The target was 50S ribosomal protein L25 from Staphylococcus aureus. The site was a largely hydrophobic patch of beta strands, bordered by polar and charged side chains and by several loops.

Target sequence: MASLKSIIRQGKQTRSDLKQLRKSGKVPAVVYGYGTKNVSVKVDEVEFIKVIREVGRNGVIELGVGSKTIKVMVADYQFDPLKNQITHIDFLAINMSEDVLLKYQFN

The starting design, a 71-residue minibinder that met this site with two helices: NDDEEREAQRKLKRIVRRFFRRFQRLVRRGAPRRVIRRLARFLLEAIENSPVGQSPEFQRIAAELRRVLAQ

A model of the two together, with the target as the first chain:
């Protein structure tokens, strides 16, 4: 099991916002899980690659969201071969804290 | 709102189906037992802790996962 930090992405992001995020070495991601809610986050691409190398594609990841952690697995990720970069990640969470969900909803 | 929740539920269902296909692929390819069982436990817990687990499709998926874990 390995740890990966993330930062919540609040509000709607334009295509340009996401492009700039990727230029800074981050990957936009969405965490799906318990209940009907999801959480949009961003993670460092290099760190994500390190984590996958350590635990494998089917490993459990402790994803840090603020001061909380949630257990996730990688459902899928998208790769742009022309830019040689990961462009999006979908995570599936077993347990998503109610505080994380409420924070996302009310901001 | 209800439309956003319905869309999130649809996406979650697609993700669960994708994980199940990955599970089936690992079984077919003879992946290490611990890898197969880890994925099965994770997916079963995700199904059981969400509203998607109420559908007959995902009840059948859960039953298959339980069968594998019982071995």
């Amino acid at each position: 099991m390995a740890s990966l930090k993330s930062i919540i992405r609040q509000g709607k992001q334009t295509r340009s916002d996401l492009k700039q995020l990727r230029k800074s070495g981050k990957v936009p991601a969405v965490v799906y899980g318990y209940g009907t809610k999801n959480v949009s986050v961003k993670v460092d691409e290099v760190e994500f690659i390190k984590v996958i190398r350590e635990v494998g594609r089917n490993g459990v990841i402790e994803l840090g969201v603020g001061s909380k952690t949630i257990k996730v697995m990688v459902a899928d990720y998208q790769f742009d071969p022309l830019k040689n970069q990961i462009t999006h990640i979908d995570f599936l969470a077993i347990n998503m804290s109610e505080d994380v969900l409420l924070k996302y909803q009310f901001n | 709102n209800d439309d956003e929740e319905r869309e999130a539920q649809r996406k979650l269902k697609r993700i669960v189906r994708r994980f199940f296909r990955r599970f089936q692929r690992l079984v077919r390819r003879g992946a290490p037992r611990r890898v197969i069982r880890r994925l099965a436990r994770f997916l079963l817990e995700a199904i059981e802790n969400s509203p998607v687990g109420q559908s007959p499709e995902f009840q059948r998926i859960a039953a298959e996962l339980r069968r594998v874990l019982a071995q």

All structures here were computed, and every change in binding was a prediction, with nothing measured. Each step mutated the incumbent, meaning the best design up to that point. Mutations always refer to the binder.

Step 1 was Ile15Thr+Ala46Pro. Ile15, in helix 1, lay against target Tyr32, Ala75 and Leu92, and Ala46, in helix 2, also touched Leu92. Predicted affinity was lower, and the pair was dropped. The variant could not be placed reliably on the target. Threonine may have been too polar for this patch, or proline may have disrupted helix 2.

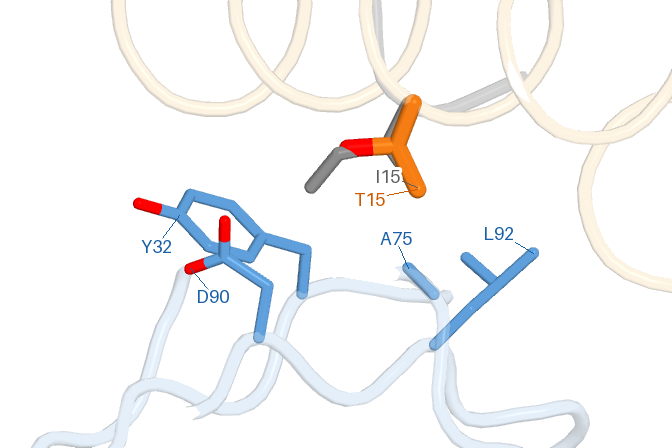
Ile15Thr overlaid on the earlier pose, with the old side chain gray, the new one orange, and target Tyr32, Ala75, Asp90 and Leu92 blue. The close-ups each come from a single predicted structure, whose polar contacts are dashed; some don't hold up in repeat predictions, and the text doesn't count them.

Step 2, Phe19Trp, changed a helix 1 ring that rested on target Met73, Val74, Ala75 and Leu92. A large predicted loss ruled it out. No dependable binding mode emerged, perhaps because the larger indole had too little room against the strands.

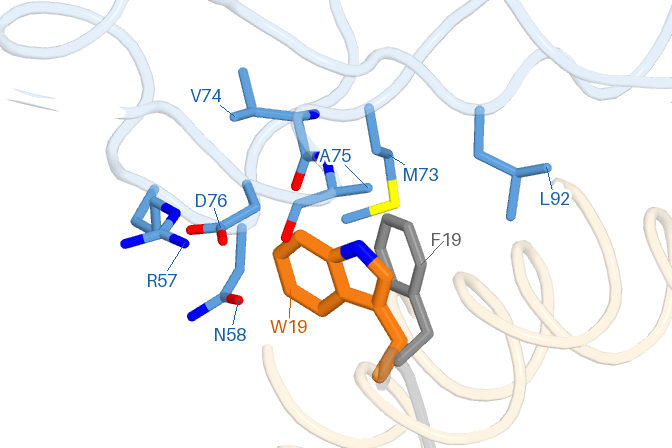
Phe19Trp overlaid on the earlier pose, near target Met73, Val74, Ala75 and Leu92.

Phe42Met+Ser50Tyr made up step 3. From helix 2, Phe42 covered target Val60, Lys71 to Met73 and Leu92 to Ile94, while the loop residue Ser50 had no regular partner. Predicted affinity fell, so the starting design stayed. The variant's placement was uncertain. Losing the broad phenyl ring was a plausible cause, although the tyrosine could also have contributed.

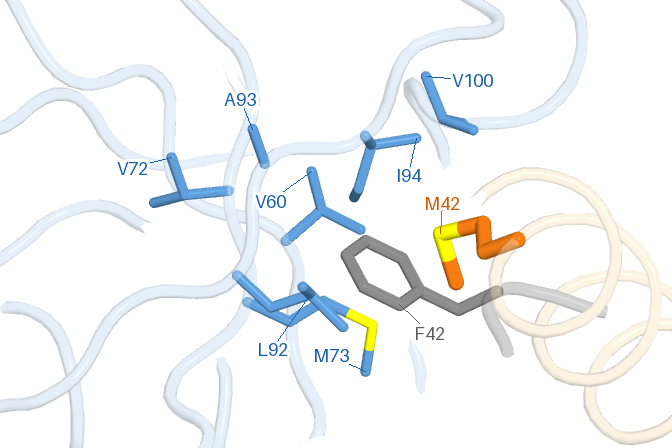
Phe42Met among target Val60, Met73, Leu92 and Ile94.

Step 4 was Gln9Lys+Val35Glu. Gln9 in helix 1 made no lasting contact, and Val35 in helix 2 leaned on target Asn58. The pair gave a predicted gain and became the incumbent. Glu35 hydrogen-bonded to Asn58, Lys9 stayed free, and binder Glu5 now touched target Thr36. A polar partner probably suited the asparagine's amide better than valine had, though neither mutation was tested alone.

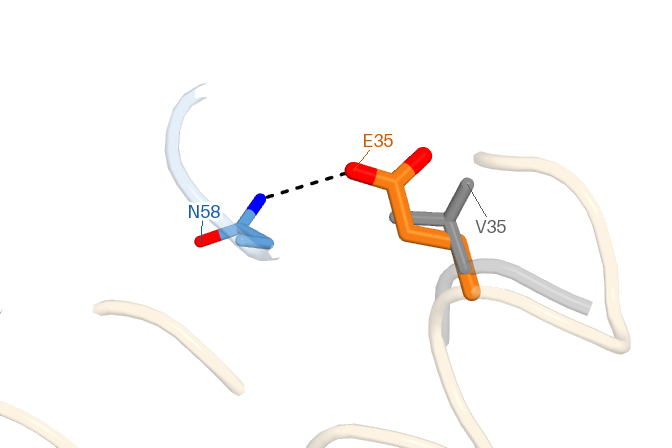
Val35Glu beside target Asn58.

In step 5, Arg22Gln replaced a helix 1 arginine that hydrogen-bonded to target Asn58 and the backbone of Val74 and Ala75, while sitting near the like charge of Arg57. Predicted affinity was lower, and arginine was kept. Glutamine only grazed Asn58. Binder Pro51 reached target Gly35, but binder Glu5 left Thr36. The hydrogen bonds apparently outweighed any charge repulsion.

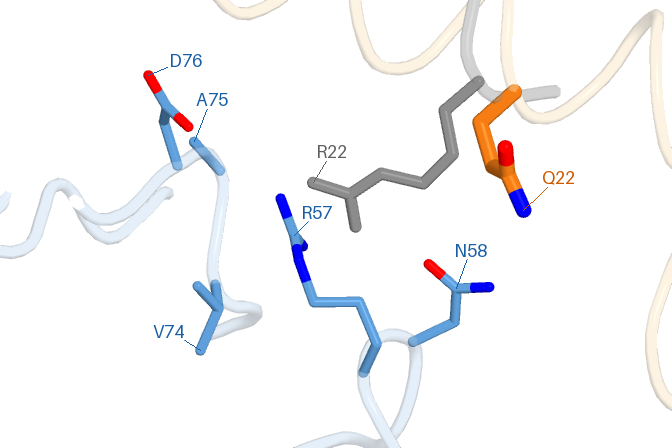
Arg22Gln with target Arg57, Asn58, Val74 and Ala75.

Step 6 tried Phe19Val, returning to the ring over target Met73, Val74, Ala75 and Leu92. Predicted affinity was higher, and valine was carried forward. It touched only Ala75 and Leu92, but binder Ala8 gained a contact with target Lys37, and binder Arg18 a salt bridge with target Asp90. Taken with the tryptophan result, this suggested that less bulk here let helix 1 settle more comfortably.

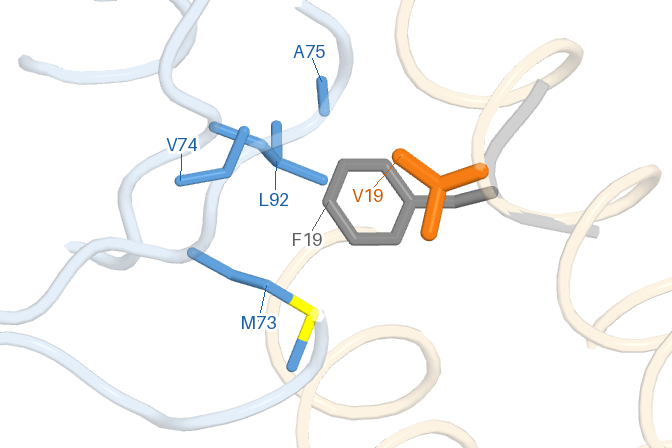
Phe19Val facing target Met73, Val74, Ala75 and Leu92.

Step 7 was Arg18Lys+Ser50Asn. Arg18 in helix 1 formed salt bridges with target Asp76 and Asp90, whereas Ser50 still lacked a partner. The result was a predicted gain, and both mutations joined the incumbent. Lys18 kept the packing and salt bridge with Asp76 alone, and Asn50 hydrogen-bonded to the backbone of target Gly33. That bond may have helped, but the two contributions could not be separated.

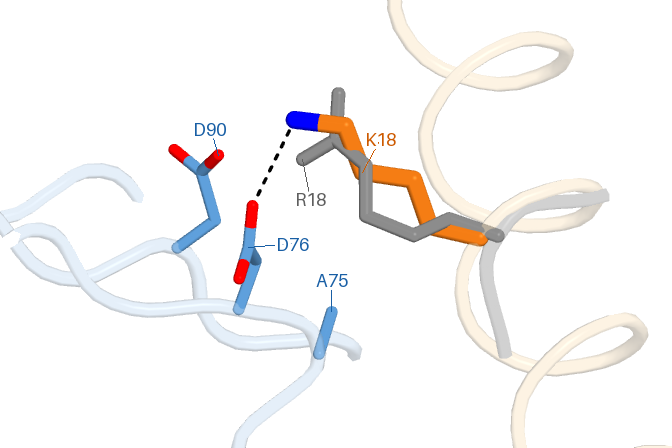
Arg18Lys near target Ala75, Asp76 and Asp90.

Step 8 applied Arg22Gln to this newer incumbent, where the arginine lay against target Arg57 and hydrogen-bonded to Asn58. It again brought a predicted loss and was discarded. Glutamine hardly reached Asn58, although binder Arg38 gained a bond to that residue's backbone. The repeat supported the idea that this position needed arginine's length and hydrogen-bond donors.

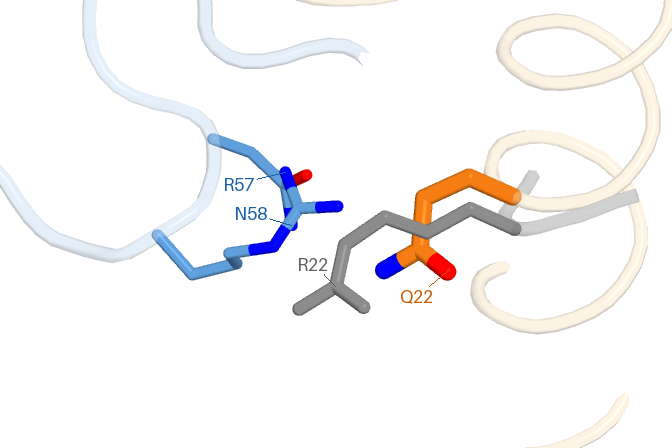
Arg22Gln next to target Arg57 and Asn58.

Ala8Pro+Leu39Phe followed as step 9. Ala8 in helix 1 brushed target Thr36 and Lys37, and Leu39 in helix 2 sat on Met73. Predicted affinity was much lower, leaving the incumbent in place. Pro8 touched Thr36 and Phe39 touched target Asn58 and Met73. However, binder Glu4 lost its salt bridge to Lys37, and binder Phe42 came off target Lys71 and Val72. Proline could have distorted helix 1, the added ring could have displaced Phe42, or both.

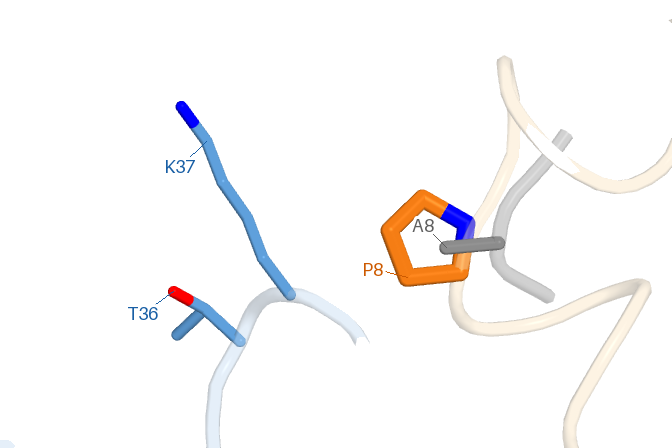
Ala8Pro beside target Thr36 and Lys37.

Step 10, Glu45Tyr, altered a helix 2 residue that lay on target Ile94 and hydrogen-bonded to Asn95. The predicted loss was large, so glutamate stayed. Tyrosine exchanged both partners for target Val100. Binder Val19 moved from target Leu92 to Met73, and binder Phe42 lost target Lys71 and Leu92. The ring seemed to cost a useful polar contact while unsettling the central packing.

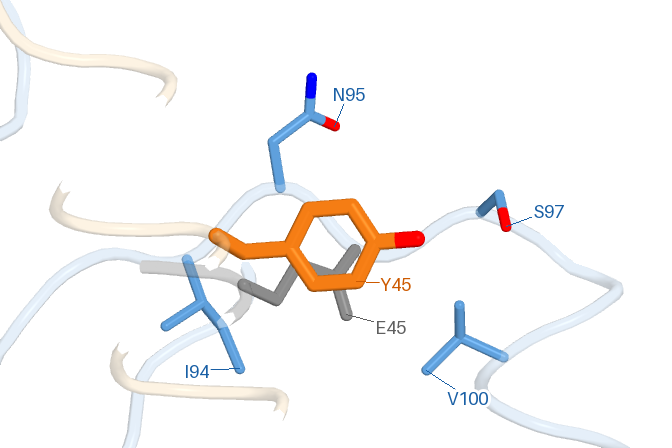
Glu45Tyr with target Ile94, Asn95 and Val100.

Step 11 put Arg14Leu+Lys18Tyr into helix 1. Arg14 had no persistent contact, and Lys18 was paired with target Asp76. Predicted affinity dropped, and neither was retained. Leu14 found no partner, while Tyr18 lay on target Ala75 and Asp76, with a hydrogen bond replacing the salt bridge. Helix 2 gained contacts with target Val55 and Asn58, but binder Val19, Leu39 and Phe42 lost target Leu92, Met73 and Lys71, respectively. Removing positive charge or adding bulk near the aspartate might have been responsible.

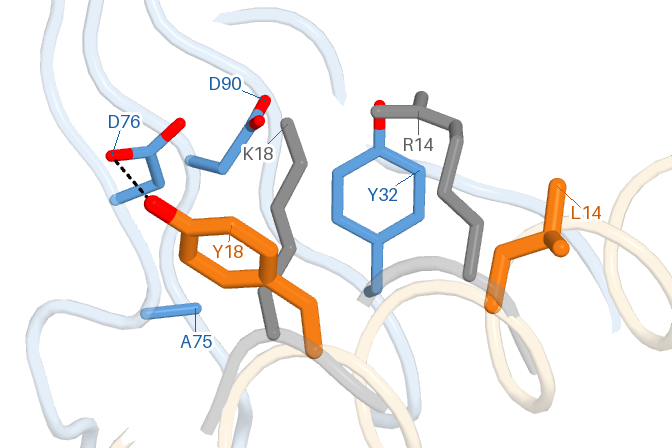
Arg14Leu+Lys18Tyr with target Tyr32, Ala75, Asp76 and Asp90.

In step 12, Leu39Val shortened the side chain resting on target Met73. Predicted affinity rose, making this the incumbent. Val39 held on to Met73 and added target Asn58, against which binder Glu35 now packed too. A compact residue probably let helix 2 sit closer to that loop, a reading consistent with the earlier phenylalanine variant.

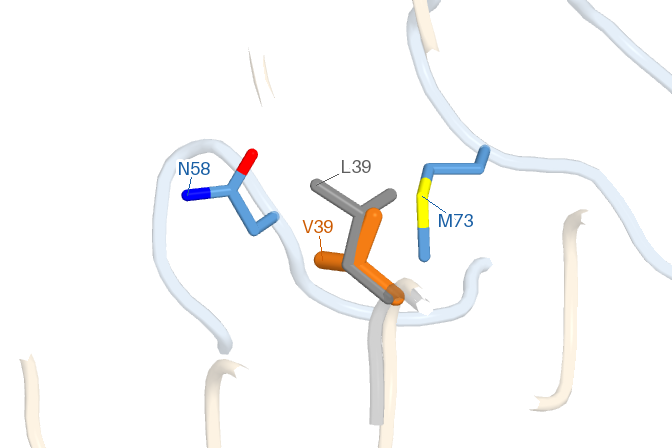
Leu39Val near target Asn58 and Met73.

Step 13 was Ile15Tyr, at a position then contacting target Tyr32, Ala75, Asp90 and Leu92. It was rejected with a large predicted loss. Tyrosine gained a hydrogen bond to Asp90, but both it and binder Ala46 lost Leu92, which binder Val16 now touched. The new bond apparently could not make up for disturbed hydrophobic packing.

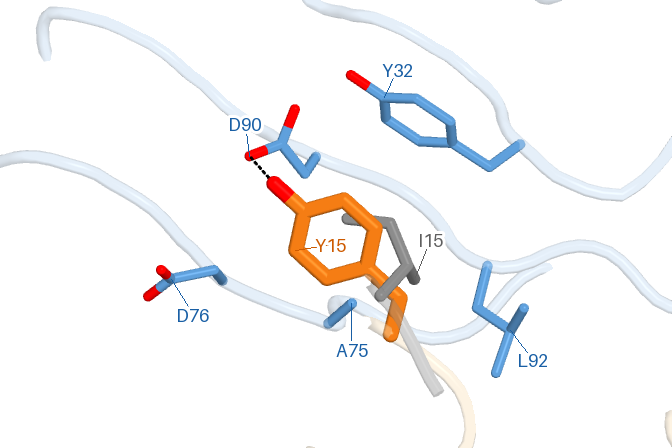
Ile15Tyr among target Tyr32, Ala75, Asp90 and Leu92.

Step 14, Asn50Leu, changed a loop residue that by then only skimmed target Gly33 and Tyr34. Predicted affinity was essentially unchanged, and asparagine remained. Leucine settled on target Gly33 and Met96, binder Glu5 paired with target Lys103, and binder Val16 touched target Leu92. Meanwhile, binder Lys18 and Phe42 lost their packing with target Asp76 and Ala93, respectively. These changes may simply have cancelled.

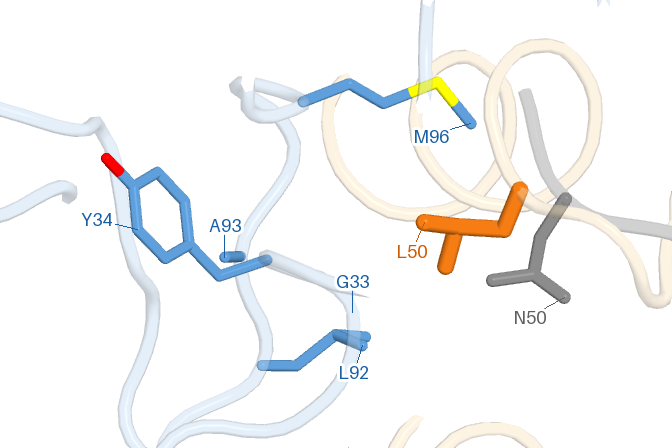
Asn50Leu near target Gly33, Tyr34 and Met96.

With Glu45Trp, step 15 revisited the glutamate that engaged target Ile94 and Asn95. Predicted affinity was far lower, and the incumbent stood. Tryptophan spread over target Ile94, Met96, Val100 and Tyr104 but made no hydrogen bond to Asn95. Both aromatic replacements gave up that bond and the negative charge, which may have mattered, though the contacts did not fully explain so large a drop.

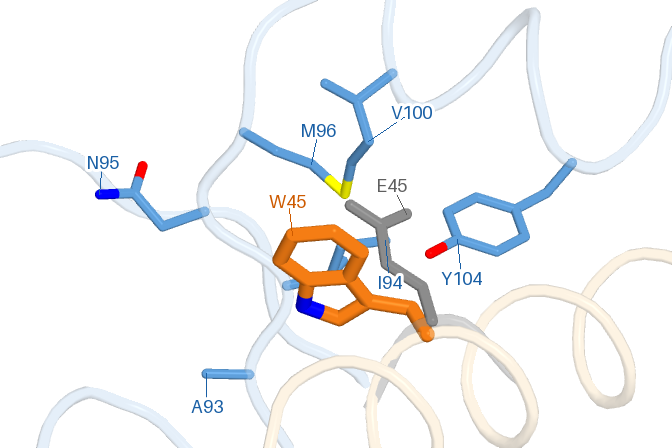
Glu45Trp, with the old binder overlaid on the new pose, near target Ile94, Asn95, Met96, Val100 and Tyr104.

Step 16 was Glu5Asp+Arg14Met, both in helix 1. Glu5 made glancing contact with target Thr36, and Arg14 had no stable partner. Predicted affinity stayed about level, and the pair was not adopted. Asp5 just reached target Lys37 and Met14 remained unengaged, so both positions were probably peripheral.

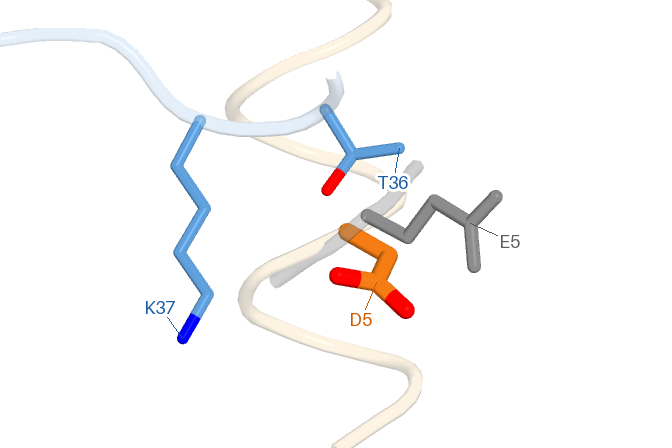
Glu5Asp beside target Thr36 and Lys37.

The best design overall was the incumbent from step 12: NDDEEREAKRKLKRIVRKVFRRFQRLVRRGAPRREIRRVARFLLEAIENNPVGQSPEFQRIAAELRRVLAQ

It carried Gln9Lys+Arg18Lys+Val35Glu+Phe19Val+Leu39Val+Ser50Asn. Its predicted affinity was far higher than the starting design's, and its interface was modelled with confidence.

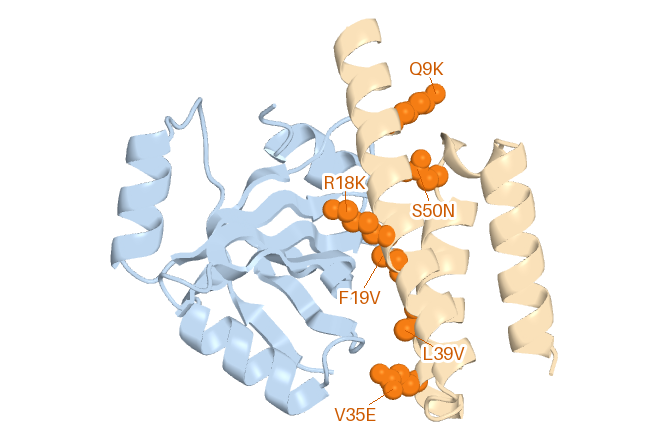
The final complex, with the target pale blue, the binder pale orange, and side chains that differ from the start as orange spheres.

For this target, the predictions favored a closely fitted hydrophobic center. Binder Ile15 sat on target Tyr32, Ala75 and Leu92, and binder Phe42 spanned target Val60, Met73, Leu92 and Ile94, with the binder's small Ala46 alongside. At binder positions 19 and 39, valine was preferred to larger hydrophobic residues, each shown by a single mutation.

Around that center, they favored matched polar side chains: binder Arg22 for target Asn58 and the backbone of Val74 and Ala75, and binder Glu45 for target Ile94 and Asn95. Binder Lys18 opposite target Asp76 and binder Glu35 opposite target Asn58 also appeared suitable, though that evidence came from paired mutations. Binder positions 5, 14 and 50 tolerated some change. The predictions argued against large aromatics at 15, 19 and 45 and against glutamine at 22, and less conclusively against helix prolines or replacing Phe42. Extra contacts from a bigger side chain did not by themselves bring a predicted gain.